The target is peptidyl-tRNA hydrolase from Rhabditida.

Target sequence: MGGIHSTNVINRQHKMVFVVNMSLKMGAGKLAAQVGHATLGVYRLAQRSEDGQHALDAWRISGEMKVVVKGHNTETLLDFFKQAKDLGLFAYIVSDAGRTQIPAGSRTVLGIFGPTHLVDLVTGELKLL

Starting minibinder sequence: SKIEEYLTDFLKDFIEKNKDTMTESEAASAAVNNFDEIYEAIVEDGDEDDDFDYDDVFQLFVDIFFEVWDNQ

In silico complex, binder last:
């Protein structure tokens, strides 16, 4: 059993999940742009490590799955951020930072990326947007 | 870094003052409400740390919050 492990013949699926701060009541266009920002943010975060690069390759092969779900408020986004980080997932919180605004930065979208089964432990009970 | 030390000092003080009256997620949210003023102070100070990217500093702030909270 040493050097070659039994290989899971099913490709390990990865996904990105975006938890939207519903308390902000963002209009559709702004929400879409914030999810785009979250996608880039979590993508660049994952690129910074070799493990992240491998995960991104797996995600690309499995279709670059992205799922958008409802979060209640900033407190909820922060709670899921911690849960994701504790599981070794990539997590990135977006402010309303298309322009840096002081003091008015809103915490709009949490992006989470990694193996589907781990991401589901964090966000699997949240409702789709 | 000087930014990391500054954030840690603030968050240790903040958490000590609020740990007995707030849950972790409540405290995290309250701490985050202070971030824009903290970020402005970092930028205004003009220290030699080159990474002033708002989003990067914010991710660091949240990471440090949970690290400090877990170690109290």
């Amino acid at each position: 059993m040493g050097g070659i492990h039994s290989t899971n013949v099913i490709n390990r699926q990865h996904k990105m999940v975006f938890v939207v701060n519903m308390s902000l009541k963002m209009g559709a266009g702004k929400l879409a742009a914030q999810v785009g920002h979250a996608t880039l943010g979590v993508y660049r975060l994952a690129q910074r490590s070799e493990d992240g690069q491998h995960a991104l390759d797996a995600w690309r092969i499995s279709g670059e799955m992205k799922v958008v779900v409802k979060g209640h408020n900033t407190e909820t986004l922060l709670d899921f951020f911690k849960q994701a980080k504790d599981l070794g997932l990539f997590a990135y919180i977006v402010s309303d930072a298309g322009r840096t605004q002081i003091p008015a930065g809103s915490r709009t979208v949490l992006g989470i990326f990694g193996p589907t089964h781990l991401v589901d432990l964090v966000t699997g009970e949240l409702k789709l947007l | 870094s000087k930014i990391e030390e500054y954030l840690t000092d603030f968050l240790k003080d903040f958490i000590e003052k609020n740990k007995d009256t707030m849950t972790e997620s409540e405290a995290a949210s309250a701490a985050v409400n202070n971030f824009d003023e903290i970020y402005e102070a970092i930028v205004e100070d003009g220290d030699e740390d080159d990474d002033f990217d708002y989003d990067d500093v914010f991710q660091l702030f949240v990471d440090i919050f949970f690290e400090v909270w877990d170690n109290q």

All structures and binding outcomes here are computed, and none has been checked by experiment.

## Candidate 1: Y39K

Binder Y39, in helix 2, has no steady contact with the target. According to the prediction, the Y39K variant binds far worse than the starting design. It cannot be placed reliably on the target, and the starting contacts do not explain why.

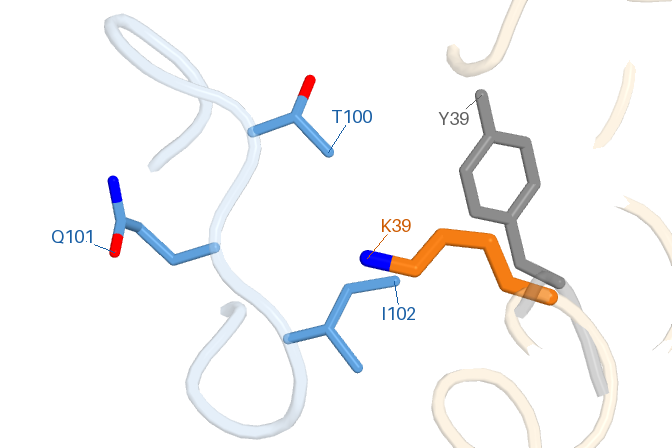
Y39K overlaid on the earlier pose near target T100, Q101 and I102, with the old side chain gray, the new one orange and target residues blue. Dashes in these pictures mark polar contacts in a single prediction; the text follows the consensus of the predictions, so the two can differ.

## Candidate 2: V62I

Binder V62, in helix 3, rests against target L78 and F81. There is reason to expect that V62I makes binding much weaker. No dependable binding position emerges, so it is unclear how one added carbon costs so much.

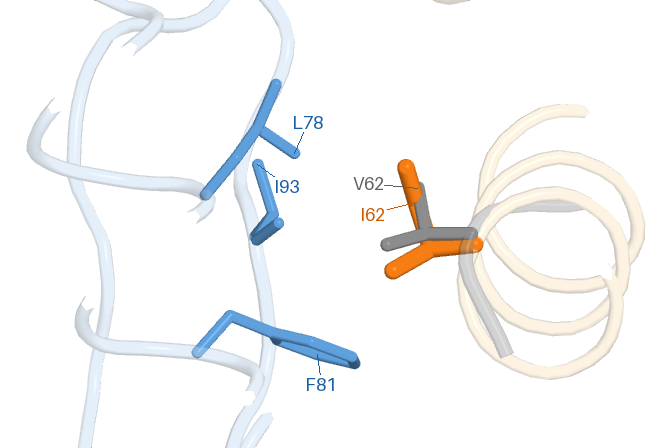
V62I overlaid on the earlier pose, with target L78, F81 and I93.

## Candidate 3: Q59N

Binder Q59, in helix 3, lies against target Y92 and hydrogen-bonds to the backbone of target I93. The modelled Q59N complex holds together far less tightly than the starting one, and its geometry is uncertain. Asparagine keeps the amide but shortens its reach, which may matter in this sequence context.

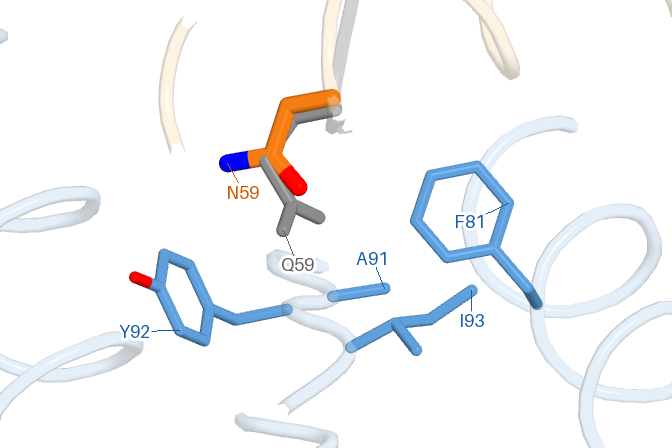
Q59N overlaid on the earlier pose, with target F81, A91, Y92 and I93.

## Candidate 4: E16R, V62I, E67D

Binder E16 (helix 1) and E67 (helix 3) have no steady target partners, while V62 touches target L78 and F81. From what the model says, this combination likely diminishes binding greatly. Its placement is unresolved, and since V62I alone does likewise, little can be learned about the other two changes.

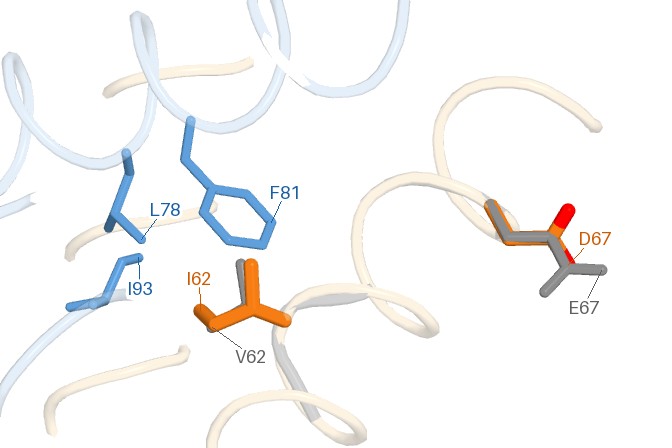
V62I and E67D overlaid on the earlier pose, with target L78, F81 and I93.

## Candidate 5: E26A, Q59E, F66W

Binder E26, in helix 2, hydrogen-bonds through its backbone to the like-charged target E75. Binder Q59 meets target Y92 and I93, and binder F66, in helix 3, covers target L78, F81 and K82. Together, these changes are predicted to reduce affinity sharply. Without a trustworthy structure, the effects of the moved charge and the bulkier ring remain unknown.

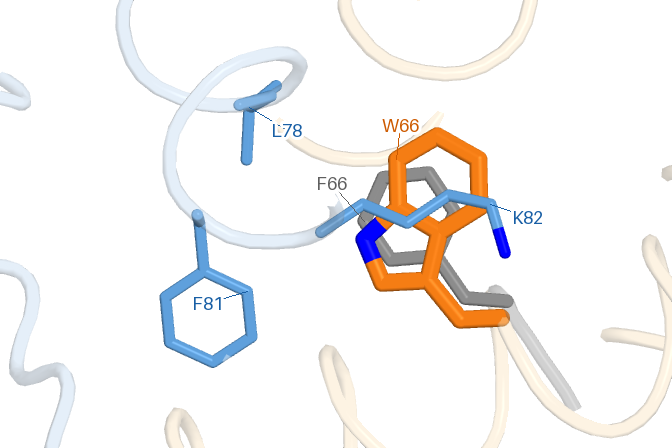
F66W overlaid on the earlier pose, with target L78, F81 and K82.

## Candidate 6: D63E

Binder D63, in helix 3, touches target F81 and forms a salt bridge with target K85. The prediction has the D63E variant binding far worse than the starting design. The model settles on no clear arrangement, and with the charge preserved, the old contacts offer no obvious reason.

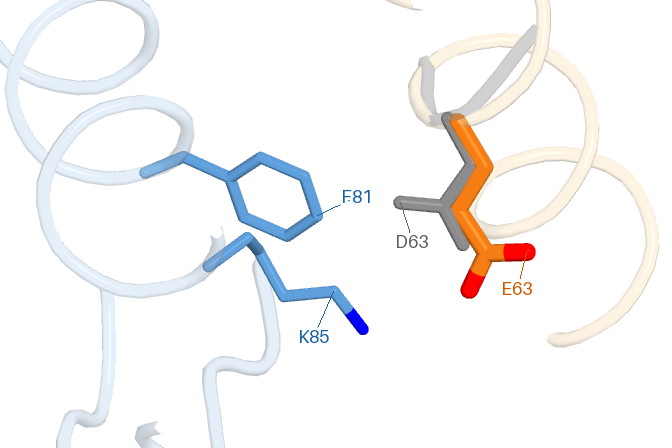
D63E overlaid on the earlier pose, with target F81 and K85.

## Candidate 7: E24Y, E26N, F35K

In helix 2, binder E24 forms a salt bridge with target K82 near target D79, binder E26 meets target E75, and binder F35 grazes target R107. These changes can be expected to make binding much weaker. The new contacts are uncertain, though losing the salt bridge may contribute. The starting sequence remains the best design so far.

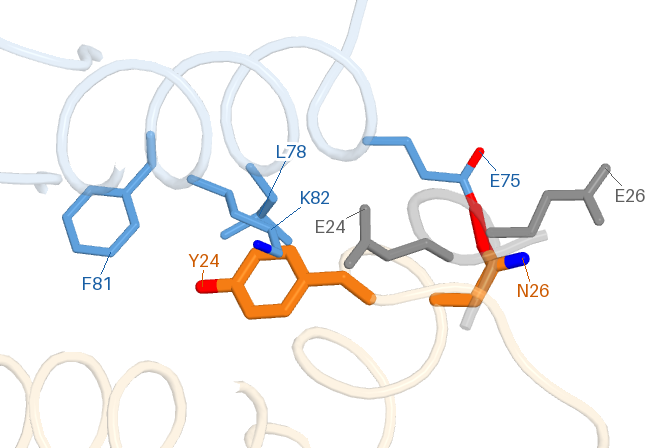
E24Y and E26N with target E75, L78, F81 and K82.

## Candidate 8: K2R, Q59N, D63E

Binder K2, in helix 1, has no steady target contact. Binder Q59 meets target Y92 and I93, and binder D63 meets target F81 and K85. The modelled complex binds far more tightly than the starting one, and all three changes are carried forward.

Binder N59 keeps the backbone hydrogen bond and now nestles against target I93 as well as Y92. Binder E63 keeps its packing and salt bridge, and R2 still has no steady partner. Elsewhere, binder S25 gains a hydrogen bond to target D79, while binder D55 trades its bond to target Y92 for one to the backbone of target S95.

Q59N and D63E each fare badly alone. They lie one helical turn apart, so shortening one while lengthening the other may seat the helix better, although a role for K2R cannot be excluded.

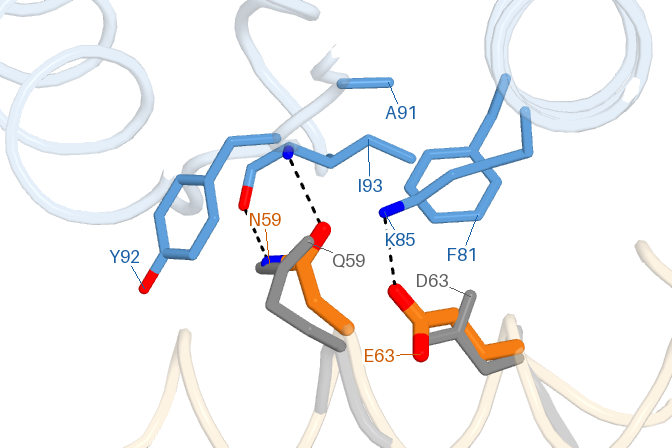
Q59N and D63E with target F81, K85, A91, Y92 and I93.

## Candidate 9: S25R, V32L, E63K

In helix 2, binder S25 contacts target E75 and D79, and binder V32 contacts target L78 and R107. Binder E63 pairs with target K85. The model suggests that these changes greatly diminish binding relative to candidate 8. The binder adopts a different pose, with its L32 against target H5, V9 and I61, and its R25 and K63 only brushing the surface. A positive charge facing target K85 may disfavor the original site, but that change is not isolated.

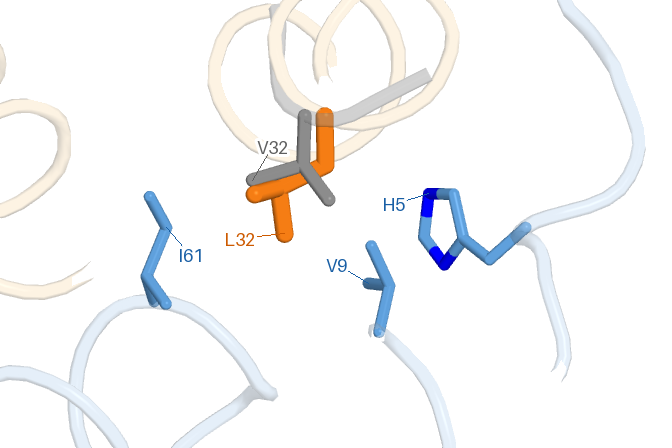
V32L with target H5, V9 and I61, with the old binder overlaid on the new pose.

## Candidate 10: D36Q, F58Y, E63I

Binder D36, in helix 2, holds the target loop at A104 and G105. In helix 3, binder F58 lies against target I93 and R107, and binder E63 pairs with target K85. This set is computed to reduce affinity. Binder Y58 adds a hydrogen bond to target R107, but binder Q36 hardly reaches the loop and I63 cannot form a salt bridge. The losses plausibly outweigh the gain.

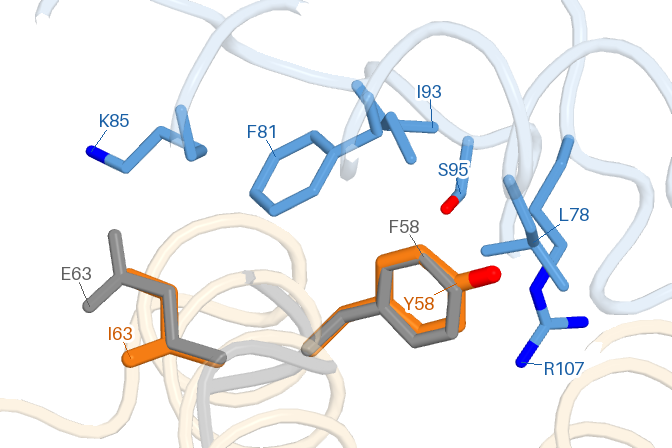
F58Y and E63I with target F81, K85, I93 and R107.

## Candidate 11: F66Y

Binder F66 sits against target L78, F81 and K82. According to the prediction, the F66Y variant binds better than candidate 8, making it the best design so far. The ring still covers target F81 and K82, and the residue now hydrogen-bonds to the backbone of target L78. Tyrosine probably suits this spot because its hydroxyl adds a polar anchor to the aromatic packing.

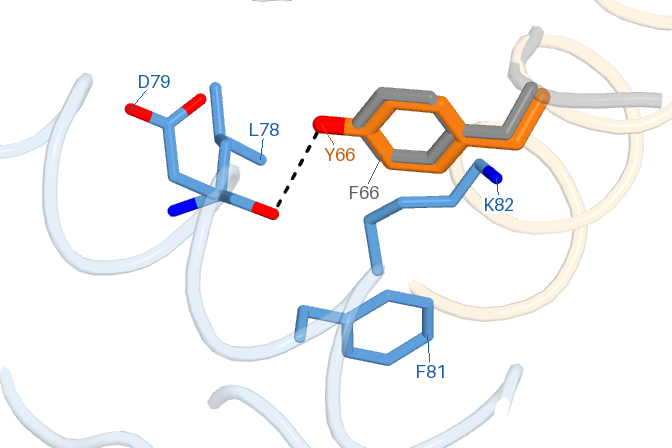
F66Y with target L78, D79, F81 and K82.

## Candidate 12: D13A

Binder D13, in helix 1, makes no lasting target contact. D13A is expected to leave binding about as strong as in candidate 11, and is not kept. The alanine also lacks a target partner, which probably explains the indifference.

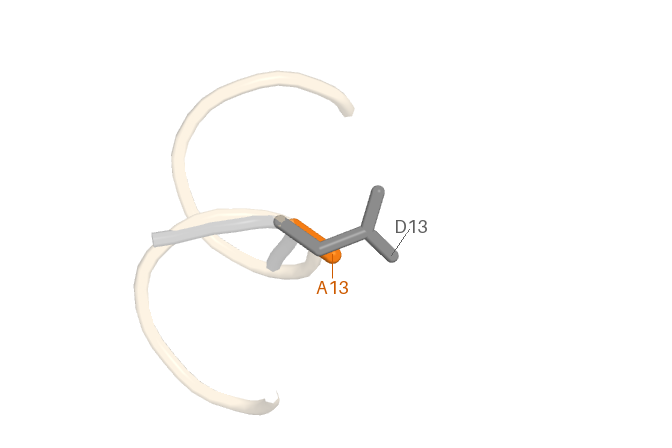
D13A, with no target residue close enough to draw.

## Candidate 13: T21G, S29L, V62I

Binder T21, in a loop, has no steady partner. Binder S29, in helix 2, touches target E75, and binder V62 touches target L78 and F81. The modelled complex binds about as tightly as candidate 11, which stays in place. Binder L29 shifts to target T74, while binder I62 keeps valine's partners. The earlier cost of V62I therefore seems to depend on the surrounding sequence.

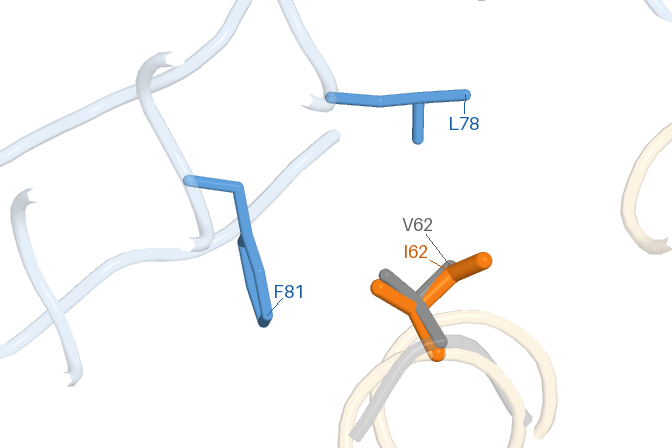
V62I with target L78 and F81.

## Candidate 14: S29L

Here binder S29, beside target E75, changes alone. From what the model says, S29L likely has little effect on binding, and it is set aside. Leucine leans on target T74 instead, apparently exchanging one contact for another of similar value.

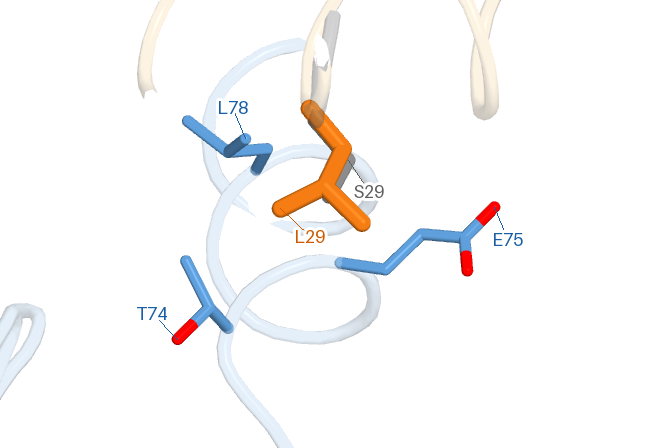
S29L with target T74, E75 and L78.

## Candidate 15: E67D

Binder E67 has no consistent contact with the target. E67D is predicted to be roughly affinity-neutral and is not adopted. Aspartate keeps the charge and finds no partner either, so side-chain length probably matters little here.

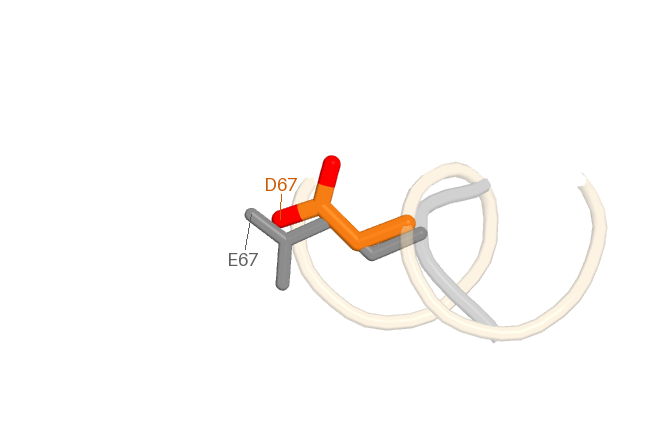
E67D, with no target residue close enough to draw.

## Candidate 16: E26K, V62I, E67D

Binder E26 now only grazes target E75, binder V62 meets target L78 and F81, and binder E67 has no steady partner. The prediction has this variant binding about as well as candidate 11, which is retained. Binder K26 forms a salt bridge with target E75, binder I62 keeps its neighbors, and binder D67 brushes target K85. The new bridge may be worth little in water, or be offset by binder D36 losing its packing against target P103 and A104.

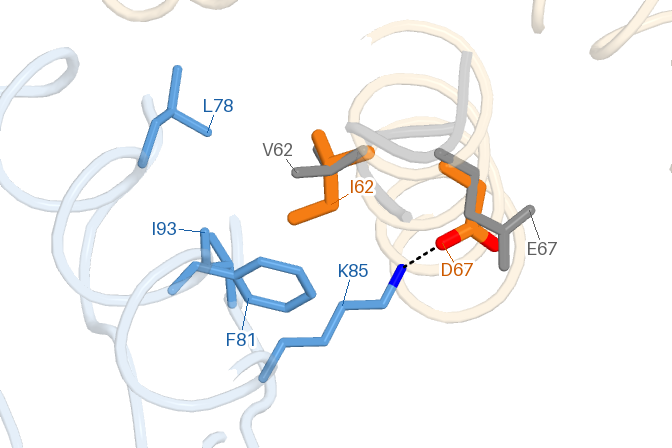
V62I and E67D with target L78, F81, K85 and I93.

## Candidate 17: D47E

Binder D47 sits in a loop without steady target contact. There is reason to expect that D47E makes binding neither stronger nor weaker, so it is left out. Glutamate also stays clear of the target, and binder D36 loses some loop contacts at no evident cost.

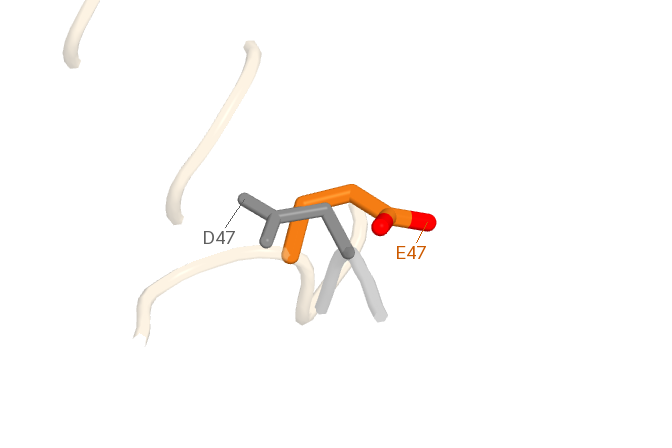
D47E, with no target residue close enough to draw.

## Candidate 18: Y54I, F58L, N59M

In helix 3, binder Y54 touches target S95 and hydrogen-bonds to target R107. Binder F58 covers target I93 and R107, and binder N59 bonds to the backbone of target I93. The modelled complex binds far less tightly than candidate 11. Binder I54 loses steady contact, while L58 keeps its partners. Binder M59 lies against target F81, A91 and Y92 without the backbone bond. Losing two hydrogen bonds and two aromatic rings is a likely cause, though no single change can be blamed.

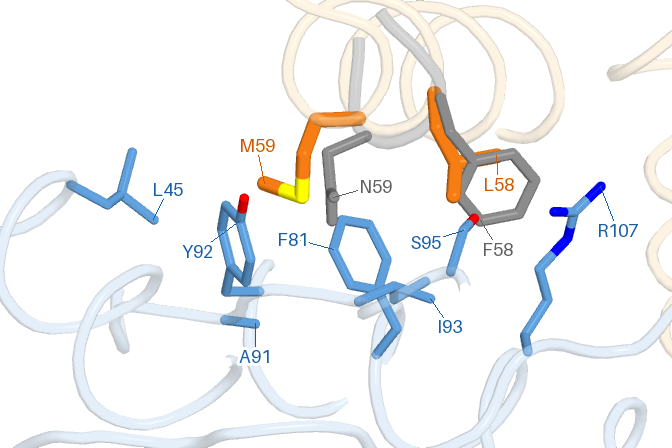
N59M and F58L with target F81, A91, Y92, I93 and R107.

## The resulting design

Candidate 11 is the best overall. It carries K2R, Q59N, D63E and F66Y, and is predicted to bind far better than the start, with a confidently modelled interface.

Final sequence: SRIEEYLTDFLKDFIEKNKDTMTESEAASAAVNNFDEIYEAIVEDGDEDDDFDYDDVFNLFVEIFYEVWDNQ

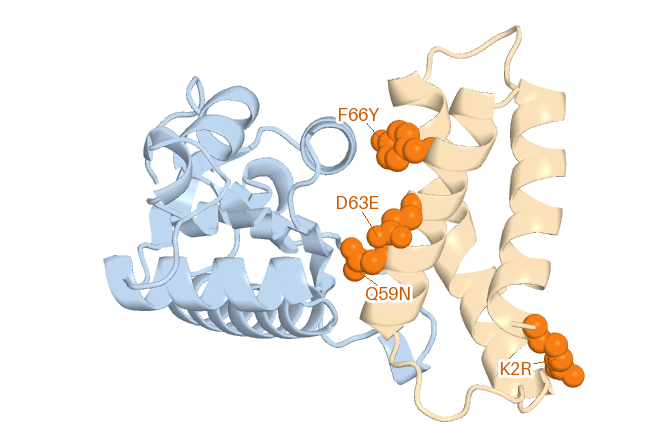
The whole final complex, with the target pale blue, the binder pale orange and side chains that differ from the start as orange spheres.

## What this target wants from a binder

The predictions favor a binder whose helices 2 and 3 span a target helix, strand and loop. At target L78 and F81, they favor nonpolar side chains at binder positions 28, 32 and 62, with tyrosine at 66 adding a bond to the target backbone. Acidic binder residues supply salt bridges: D56 to target R44 and R48, E63 to target K85, and D70 to target K82.

Along target Y92 to S95 and nearby R107, the favored binder has aromatic rings at 54 and 58, and hydrogen-bonding side chains at 55 and 59. Asparagine at 59 and glutamate at 63 are favored together, in the company of K2R, although neither is favored alone. Binder D36, Y39 and E40 meet the target loop from I102 to G105, though several D36 contacts appear dispensable.

The predictions argue against combinations that remove the acid at binder position 63 or strip the rings and hydrogen bonds from 54, 58 and 59. In the final background, the changes tried at binder positions 13, 21, 26, 29, 47, 62 and 67 are tolerated but bring no predicted gain.